# Designing an antibody Fv against a GIY-YIG nuclease family protein

The target is a GIY-YIG nuclease family protein from the FCB group of bacteria.

Target sequence: MYFTYILYSKTIDRYYIGYTSDLSKRLEKNNNGNSRSTRSGIPWDIVYYEEYELKTEALARERAIKKRNQESTLNA

Starting Fv, with each chain numbered sequentially: VH: QVQLVQSGAEVRKPGASVKVSCKASGDTSTDRHLSWVRQAPGQGLEWMGSIIERFDAIAYAQKFQGRVTITADESTSTAYMELSSLRSEDTAIYYCARGLIGHNALDSWGKGTLVTVSS VL: DIQMTQSPSTLSASIGDRVTITCRASEGISNKLAWYQQKPGKAPKLLIYKASNLASGAPSRFSGSGSGTDFTLTISSLQPDDFATYYCQQGLSTRLTFGGGTKLEIK

Structure prediction before any mutation:
């Protein structure tokens, strides 16, 4: 099983979009400072996840969400 | 601040589909999610699904997976919930409700749409 | 999904009483717990968010406490307007779960 997820940081008012095969382990890593891309925004709250059987489905969904996040930021 | 206006009551036969609308008005500048929650007569609140409209990120309760479809039309500030293959047990009031992303408390509720499924 | 166990299911109390309602999550939800009040024929109304924050327009006699898995709603001095059904709701993500409800009745 694979997960597409969205995190939110109130600290920097930012969303982070990713995918993983282990959602609990990924959240722990992002909040422990063990991920460079999310370190500045600790603490992170998970606000969305959806489960997929195929890695390619989760990756495709991650890319689609990232594109919408970029579009929303520019339009805001 | 946000007002949610739902479509009117519906009557359906078993096996049919129903589509309920929820139009938002007021403050649209805040990141929010929309949830669909139903309540059968004399029963508790039951979450059906949610959408984060900014991302088109949708989650469905497992009980309704495959029967429920949640969509949103940003141009009209209207969200929709469609429930297919209706059964008598689906007779309920269907609420839309909005909350802030993060703690996901539902601070604005529609008045509800009664859906009656009877033969 | 996270299960929410709410107790009691029915509570009889008198005006002026201190009332306590509890809610337990099947796994940790941090402080992502909300309380709602619902009167017959009406939509639910938010009372408490993030476990302990009083919602706008909610009376100050309502308070919430707890973190992790165990949460409490307290009404310090019951008023006639408080006879209603109360629900807890976890919101760790947009995948929500409600407790079964507590019907608060006049003794």
């Amino acid at each position: 099983m694979y997960f597409t997820y969205i995190l939110y940081s109130k600290t920097i008012d930012r969303y982070y979009i990713g995918y993983t095969s282990d959602l609990s382990k990924r959240l722990e890593k992002n909040n422990n400072g063990n991920s460079r891309s999310t370190r500045s925004g600790i603490p992170w709250d998970i606000v969305y996840y959806e489960e997929y059987e195929l890695k390619t489905e989760a990756l495709a969904r991650e890319r689609a969400i990232k594109k919408r996040n970029q579009e929303s930021t520019l339009n805001a | 601040q946000v007002q949610l206006v739902q479509s009117g009551a519906e009557v359906r036969k078993p096996g049919a589909s129903v589509k309920v609308s929820c139009k938002a008005s007021g403050d649209t500048s805040t990141d929010r999610h929309l949830s669909w929650v139903r309540q059968a007569p004399g029963q508790g609140l039951e979450w059906m699904g949610s959408i984060i409209e900014r991302f088109d990120a949708i989650a469905y309760a497992q009980k309704f997976q495959g029967r429920v479809t949640i969509t949103a039309d940003e141009s009209t500030s209207t969200a929709y919930m469609e429930l297919s293959s209706l059964r008598s047990e689906d007779t309920a009031i269907y609420y839309c409700a909005r909350g802030l992303i993060g703690h996901n408390a539902l601070d604005s509720w529609g008045k509800g749409t009664l859906v009656t499924v009877s033969s | 999904d996270i299960q929410m166990t709410q107790s009691p299911s029915t509570l009889s109390a008198s005006i002026g009483d201190r009332v306590t309602i509890t809610c337990r999550a099947s796994e940790g939800i941090s402080n992502k717990l909300a309380w709602y009040q619902q009167k017959p024929g009406k939509a639910p109304k938010l009372l408490i968010y993030k476990a302990s924050n009083l919602a706008s327009g909610a009376p100050s006699r309502f308070s919430g406490s707890g973190s992790g898995t165990d949460f409490t709603l307290t009404i310090s001095s019951l008023q006639p307007d408080d006879f209603a059904t109360y629900y807890c709701q976890q919101g760790l993500s947009t995948r929500l779960t409600f407790g079964g409800g507590t019907k608060l009745e006049i003794k």

Every structure and outcome here is a computed prediction, and none is a laboratory measurement.

## CDR-H2 and its neighbours

The first candidate is heavy R54T + A57G. In the starting design, the initial reference, heavy R54 lies against target Y15 and S72 and hydrogen-bonds with R68, N69 and T73, while heavy A57 rests on target Y48. The pair renders the binder far less potent in prediction. No reliable complex emerges. Both side chains shrink, so lost contact is a plausible cause, though their shares cannot be separated here.

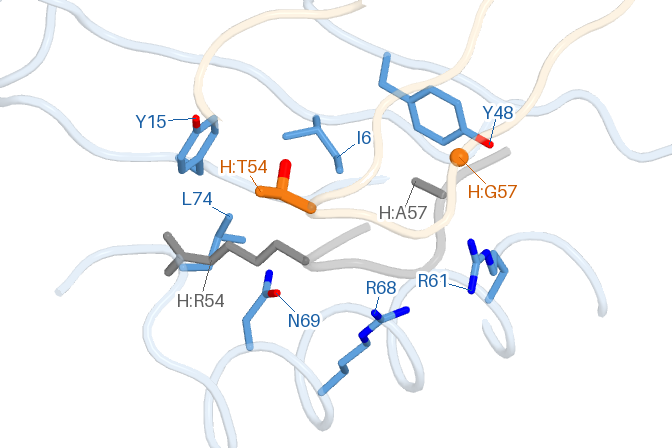
Heavy R54T + A57G near target Y15, Y48, R68 and N69, with old side chains gray, new ones orange and target residues blue. Only one of the repeated predictions is pictured each time, with dashes for its possible hydrogen bonds; the text goes by what most predictions agree on, which may be fewer bonds.

The next candidate is heavy H33A + A57V + light K32Y. Heavy H33 has no steady target contact, heavy A57 meets target Y48, and light K32 forms a salt bridge with target D45. With these substitutions in place, the target is predicted to be engaged better, and this candidate becomes the reference.

Heavy V57 reaches target I65 as well as Y48, while heavy A33 remains out of contact. Light Y32 lies against target D45 and hydrogen-bonds to it, and light K50 takes over the salt bridge. Heavy I101 loses contact with target Y15 and V47. Added packing may explain the gain, but no single substitution can claim it.

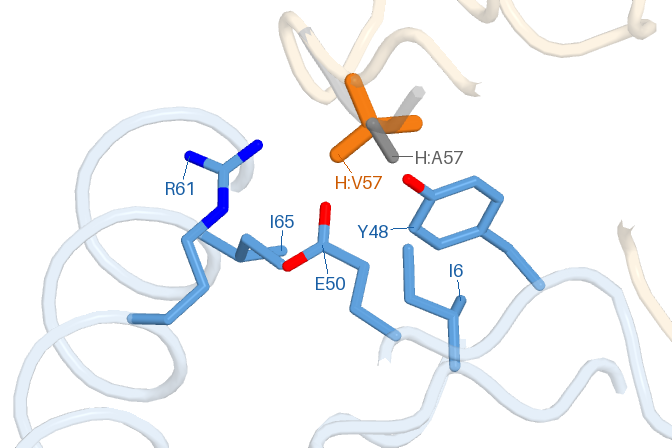
Heavy A57V among target I6, Y48, E50, R61 and I65.

In heavy V57D + I58V + light S93L, the valine touching target Y48 and I65 changes along with two residues that only graze the target, heavy I58 at Y48 and light S93 at Y49. Predicted binding by this variant trails that of the reference by a wide margin. Its placement on the target is uncertain. The aspartate is a natural suspect, since it brings a charge to a hydrophobic contact near target E50.

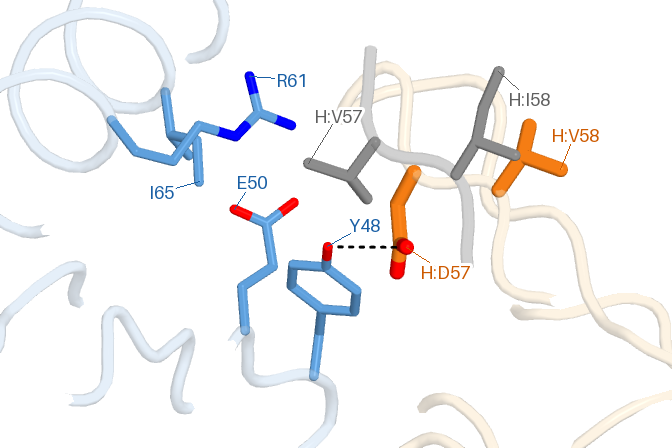
Heavy V57D + I58V near target Y48, E50, R61 and I65.

## The hydrophobic patch at heavy position 55

Heavy F55L replaces a ring that nestles among target I6, Y15, I65 and N69. In its presence, modelled binding appears essentially unaffected, and the reference is retained. Leucine keeps these contacts except I65. Heavy R54 gives up its hydrogen bonds to target N69 and T73 but finds the backbone of D13, and heavy I52 meets target Y15. A sizeable nonpolar side chain seems sufficient, even without a ring.

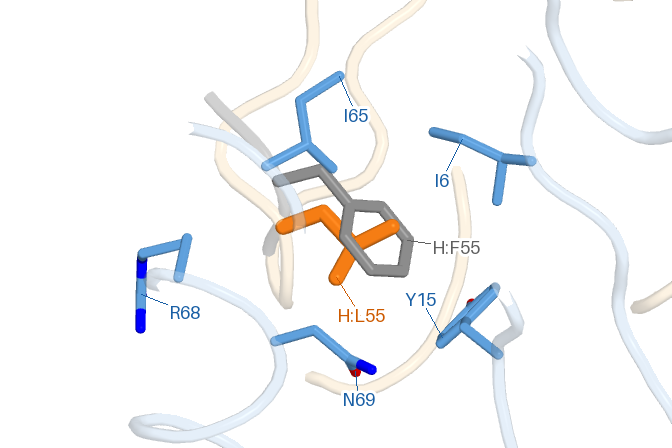
Heavy F55L with target I6, Y15, I65, R68 and N69.

Heavy F55Y adds a hydroxyl to the same ring, between target I6, Y15, I65 and N69. The bottom line is far poorer predicted binding. The complex cannot be modelled with confidence. The hydroxyl may not fit, or may be buried without a hydrogen-bonding partner.

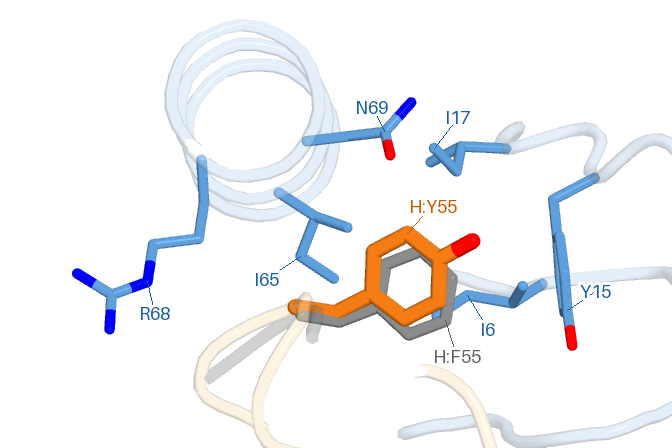
Heavy F55Y with target I6, Y15, I17, I65 and N69.

Heavy F55T + G102I alters that phenylalanine together with a CDR-H3 glycine that skims target Y8, D45, I46 and V47. In this variant, the binder's computed hold on the target is much weaker. No dependable binding mode is found. Threonine may be too small and polar for the patch, and isoleucine may crowd a place where glycine fits closely. Either could suffice.

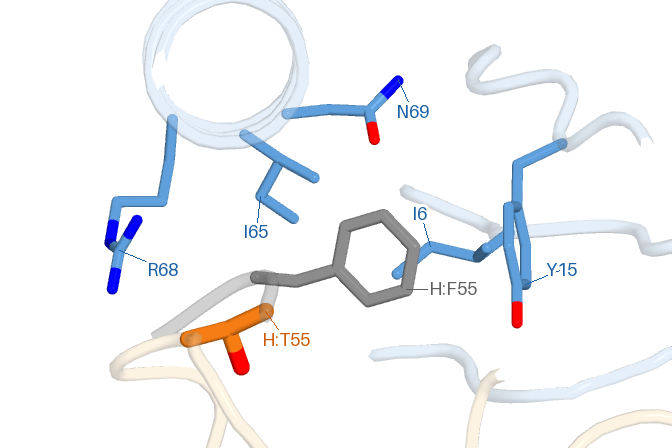
Heavy F55T overlaid on the reference pose, beside target I6, Y15, I65 and N69.

Heavy F55Y + light S93L pairs the tyrosine at the target I6 and I65 patch with replacement of the serine that brushes target Y49. The combination renders the binder far less potent, according to the prediction. Again the pose is unresolved. Heavy F55Y does this alone, and the light-chain leucine evidently cannot compensate.

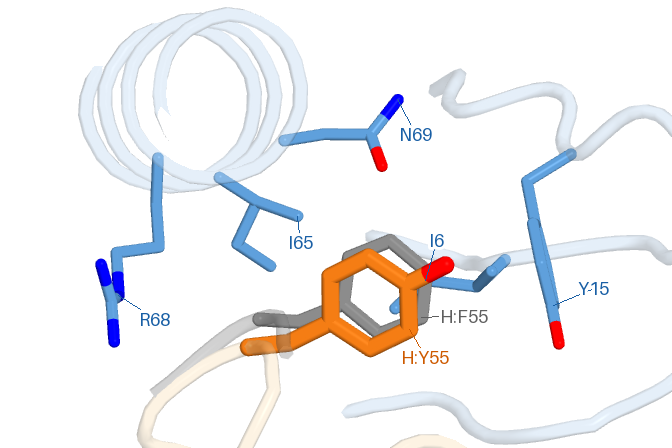
Heavy F55Y amid target I6, Y15, I65, R68 and N69.

## The light-chain loops and the flanks of CDR-H2

Heavy V57A + light Y32K + L92F restores two starting residues, at the contacts with target Y48 and I65 and with D45. It also changes light L92, which lightly touches target I46 and Y49. With these in place, the target is expected to be engaged worse than by the reference.

Heavy A57 loses target I65, light K32 regains its salt bridge to D45, and light F92 only grazes I46. The result suggests that the valine, the tyrosine or both are useful, although the phenylalanine confounds the comparison.

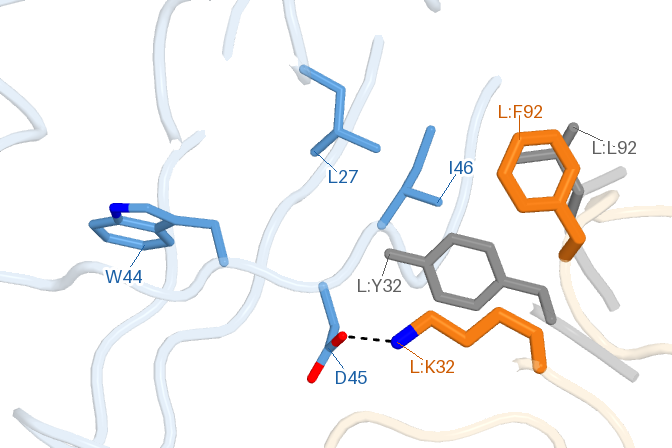
Light Y32K + L92F near target L27, W44, D45 and I46.

Light Y32R + S93L replaces the tyrosine bonded to target D45 and the serine at the edge of target Y49. Predicted binding by this variant resembles that of the reference, which stays in place. Light R32 forms no salt bridge and only skims target I46, while light L93 makes no lasting contact. Heavy V57 loses target I65, and heavy I101 trades Y8 for V47. The contacts do not explain the tie, but the tyrosine appears replaceable.

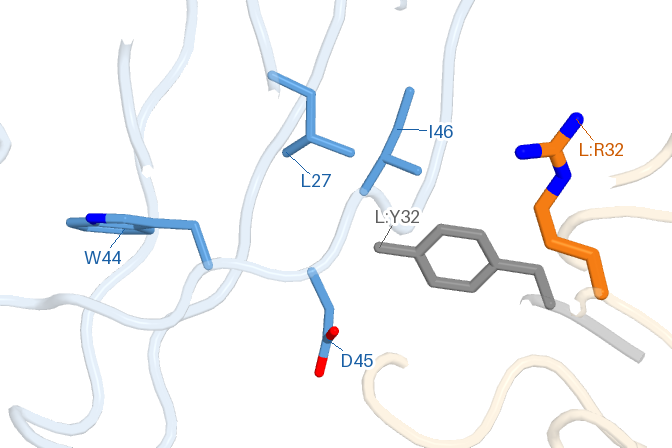
Light Y32R near target L27, W44, D45 and I46.

Heavy R54M changes the arginine that lies against target Y15 and hydrogen-bonds with N69, S72 and T73. In its presence, computed binding appears diminished, and the candidate is set aside. Methionine makes only glancing contact with target R68, N69 and S72. It offers length and flexibility, but probably cannot stand in for the hydrogen-bond donors of a guanidinium group.

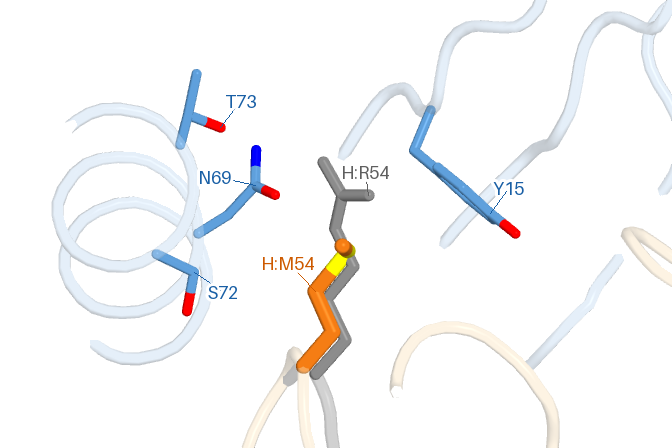
Heavy R54M beside target Y15, N69, S72 and T73.

Light L92F now appears alone, replacing the CDR-L3 leucine that brushes target I46 and Y49. The bottom line is improved predicted binding, and this candidate becomes the reference. The phenylalanine settles against target I46, whose hydrophobic side chain plausibly suits a broad ring. The earlier decline with heavy V57A + light Y32K + L92F therefore probably comes from one or both reversions.

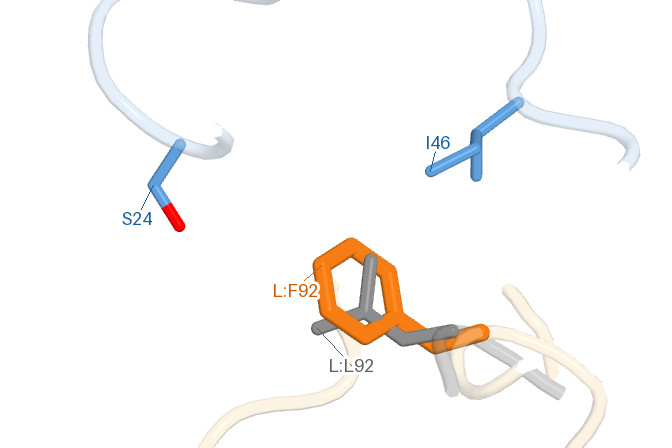
Light L92F near target S24 and I46.

## Around target Y15 and V47

Heavy D31N swaps an acid for an amide in CDR-H1, where the aspartate both rests against target Y15 and hydrogen-bonds to it. In this variant, the modelled hold on the target is much weaker. Asparagine keeps the hydrogen bond but loses the packing, while heavy I52 gains contact with target Y48. A carboxylate may be the better partner for the tyrosine hydroxyl, though these modest contact changes do not fully explain so large a drop.

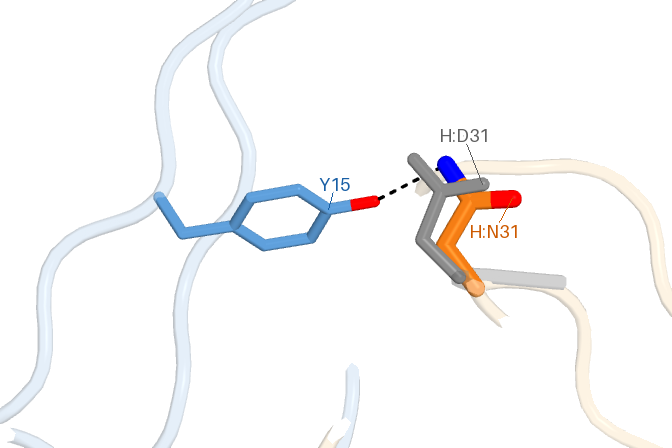
Heavy D31N beside target Y15.

In heavy I52M + N104S, the isoleucine sits at the fringe of target V47 and Y48, and the CDR-H3 asparagine hydrogen-bonds to the backbone of V47. The pair renders the binder less potent in prediction. Heavy M52 only grazes target V47, and heavy S104 makes no steady contact. The backbone bond from heavy I58 to target Y48 also disappears, as does the salt bridge from heavy E74 to target R68. Serine may be too short, but the methionine could share the blame.

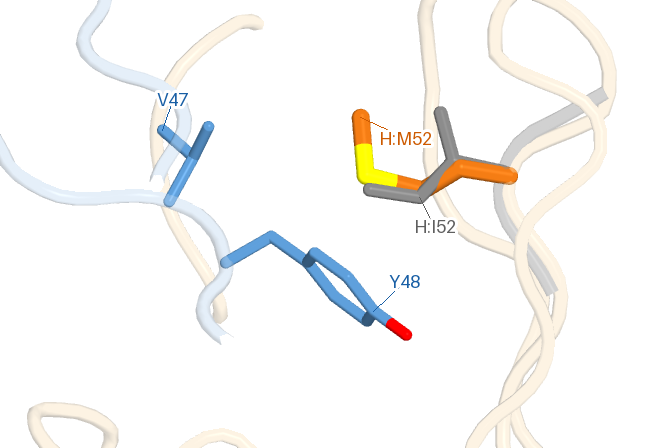
Heavy I52M beside target V47 and Y48.

Heavy D56W + N104S + light K50Y changes the aspartate lying against target R68, the asparagine bonded to V47 and the lysine paired with D45. With all three in place, the target is predicted to be engaged worse than by the reference. Heavy W56 still meets target R68, and light Y50 replaces the salt bridge with packing and a hydrogen bond to D45. Heavy S104 again loses the V47 bond, a recurring loss that suggests, without proving, that asparagine matters.

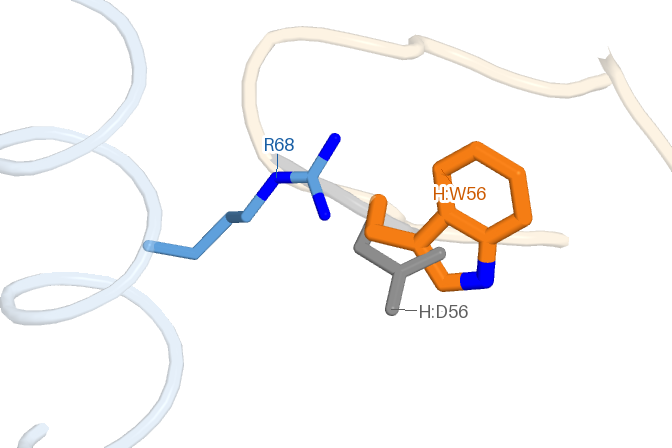
Heavy D56W beside target R68.

## Opposite target R68 and Y48

Heavy R54T, this time alone, shortens the residue that contacts target Y15, N69, S72 and T73. Computed binding by this variant trails far behind that of the reference. Threonine scarcely reaches target R68 and S72. Heavy I58 loses its bond to target Y48, heavy E74 its salt bridge to R68, and light Y32 its packing against I46. The arginine apparently steadies the wider interface, and its removal could account for the first candidate's result.

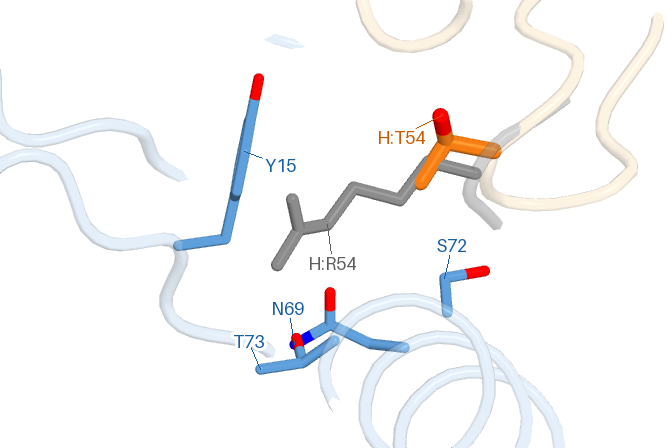
Heavy R54T near target Y15, N69, S72 and T73.

Heavy D56G + light T94S trims the aspartate resting on target R68 and the threonine that touches target Y48 and hydrogen-bonds to the backbone of Y49. In the presence of both, predicted binding appears enhanced, and this candidate becomes the reference. Light S94 preserves both interactions, while heavy G56 only skims target R61 and R68. The contacts do not explain the gain. Glycine might let CDR-H2 turn more comfortably, but neither substitution is tested alone.

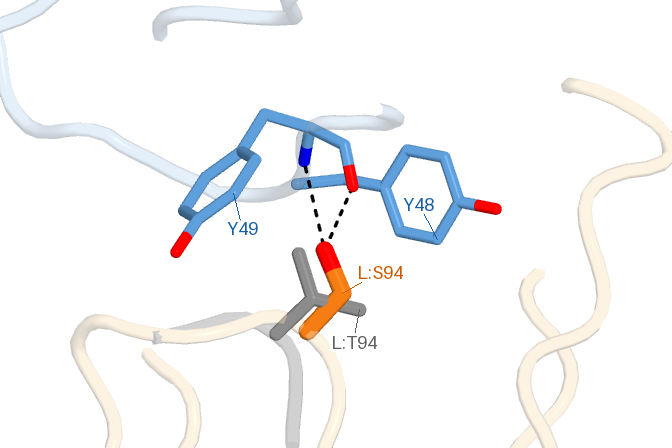
Light T94S beside target Y48 and Y49.

Heavy E53Q removes the charge from a residue that has a backbone hydrogen bond with target R68. The bottom line is that modelled binding is about the same, so the reference stands. Glutamine lacks that bond and touches target R68 and S72 only lightly. Neither the charge nor the bond seems essential.

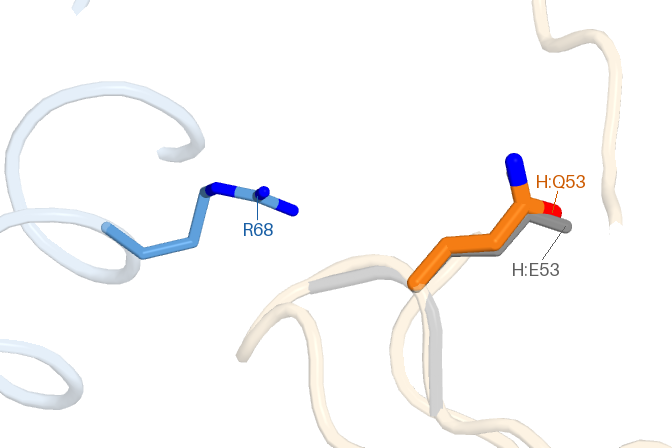
Heavy E53Q beside target R68.

Heavy G56K + V57Y + I101A changes the glycine near target R61 and R68, the valine against Y48 and I65, and the isoleucine against Y8. In this variant, the predicted hold on the target is much weaker. No trustworthy pose results. Lysine may be repelled by the two arginines, tyrosine may overfill the valine's space, and alanine may surrender useful packing.

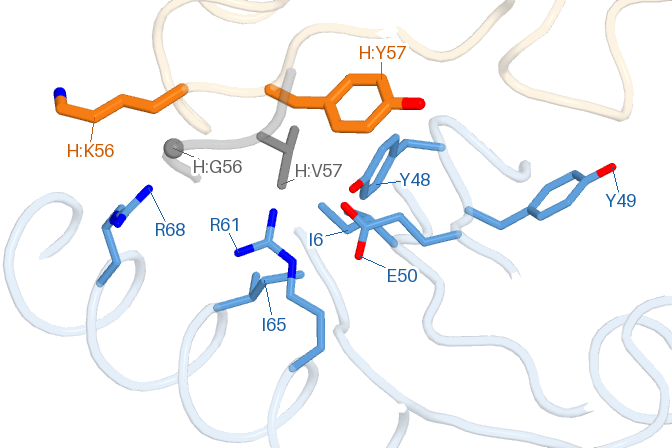
Heavy G56K + V57Y near target Y48, R61, I65 and R68.

## What the target wants from a binder

The best design carries heavy H33A + D56G + A57V and light K32Y + L92F + T94S. Its interface is modelled with confidence, and its predicted binding is far better than that of the starting design.

Final sequence: VH: QVQLVQSGAEVRKPGASVKVSCKASGDTSTDRALSWVRQAPGQGLEWMGSIIERFGVIAYAQKFQGRVTITADESTSTAYMELSSLRSEDTAIYYCARGLIGHNALDSWGKGTLVTVSS VL: DIQMTQSPSTLSASIGDRVTITCRASEGISNYLAWYQQKPGKAPKLLIYKASNLASGAPSRFSGSGSGTDFTLTISSLQPDDFATYYCQQGFSSRLTFGGGTKLEIK

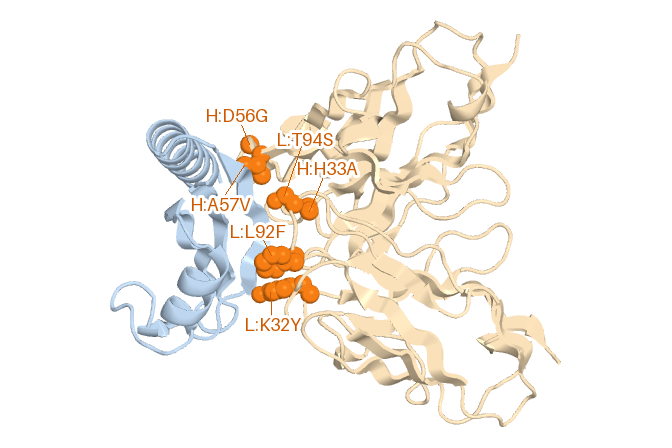
The final complex, with the target pale blue, the binder pale orange and side chains that differ from the start as orange spheres.

The predictions favor an interface centred on CDR-H2. Heavy position 55 needs a sizeable nonpolar side chain, phenylalanine or leucine, for the patch formed by target I6, Y15, I17, I65 and N69. Heavy 54 favors arginine, which combines reach with hydrogen bonding along target N69 and S72. Nearby, heavy 31 favors aspartate against target Y15, and phenylalanine at light 92 gives a separate gain against target I46.

Evidence from combined substitutions is less certain. It supports a compact hydrophobe at heavy 57 between target Y48 and I65, asparagine at heavy 104 for the V47 backbone, and glycine at heavy 56 together with serine at light 94. Light Y32 and K50 engage target D45, although light 32, light 93 and heavy 53 appear to tolerate change.

The clearest substitutions to avoid are heavy F55Y, R54T, R54M and D31N, each predicted to weaken binding alone. Charge or bulk at heavy 57, positive charge at heavy 56 and bulk at heavy 102 also warrant caution, though each is seen only alongside other changes.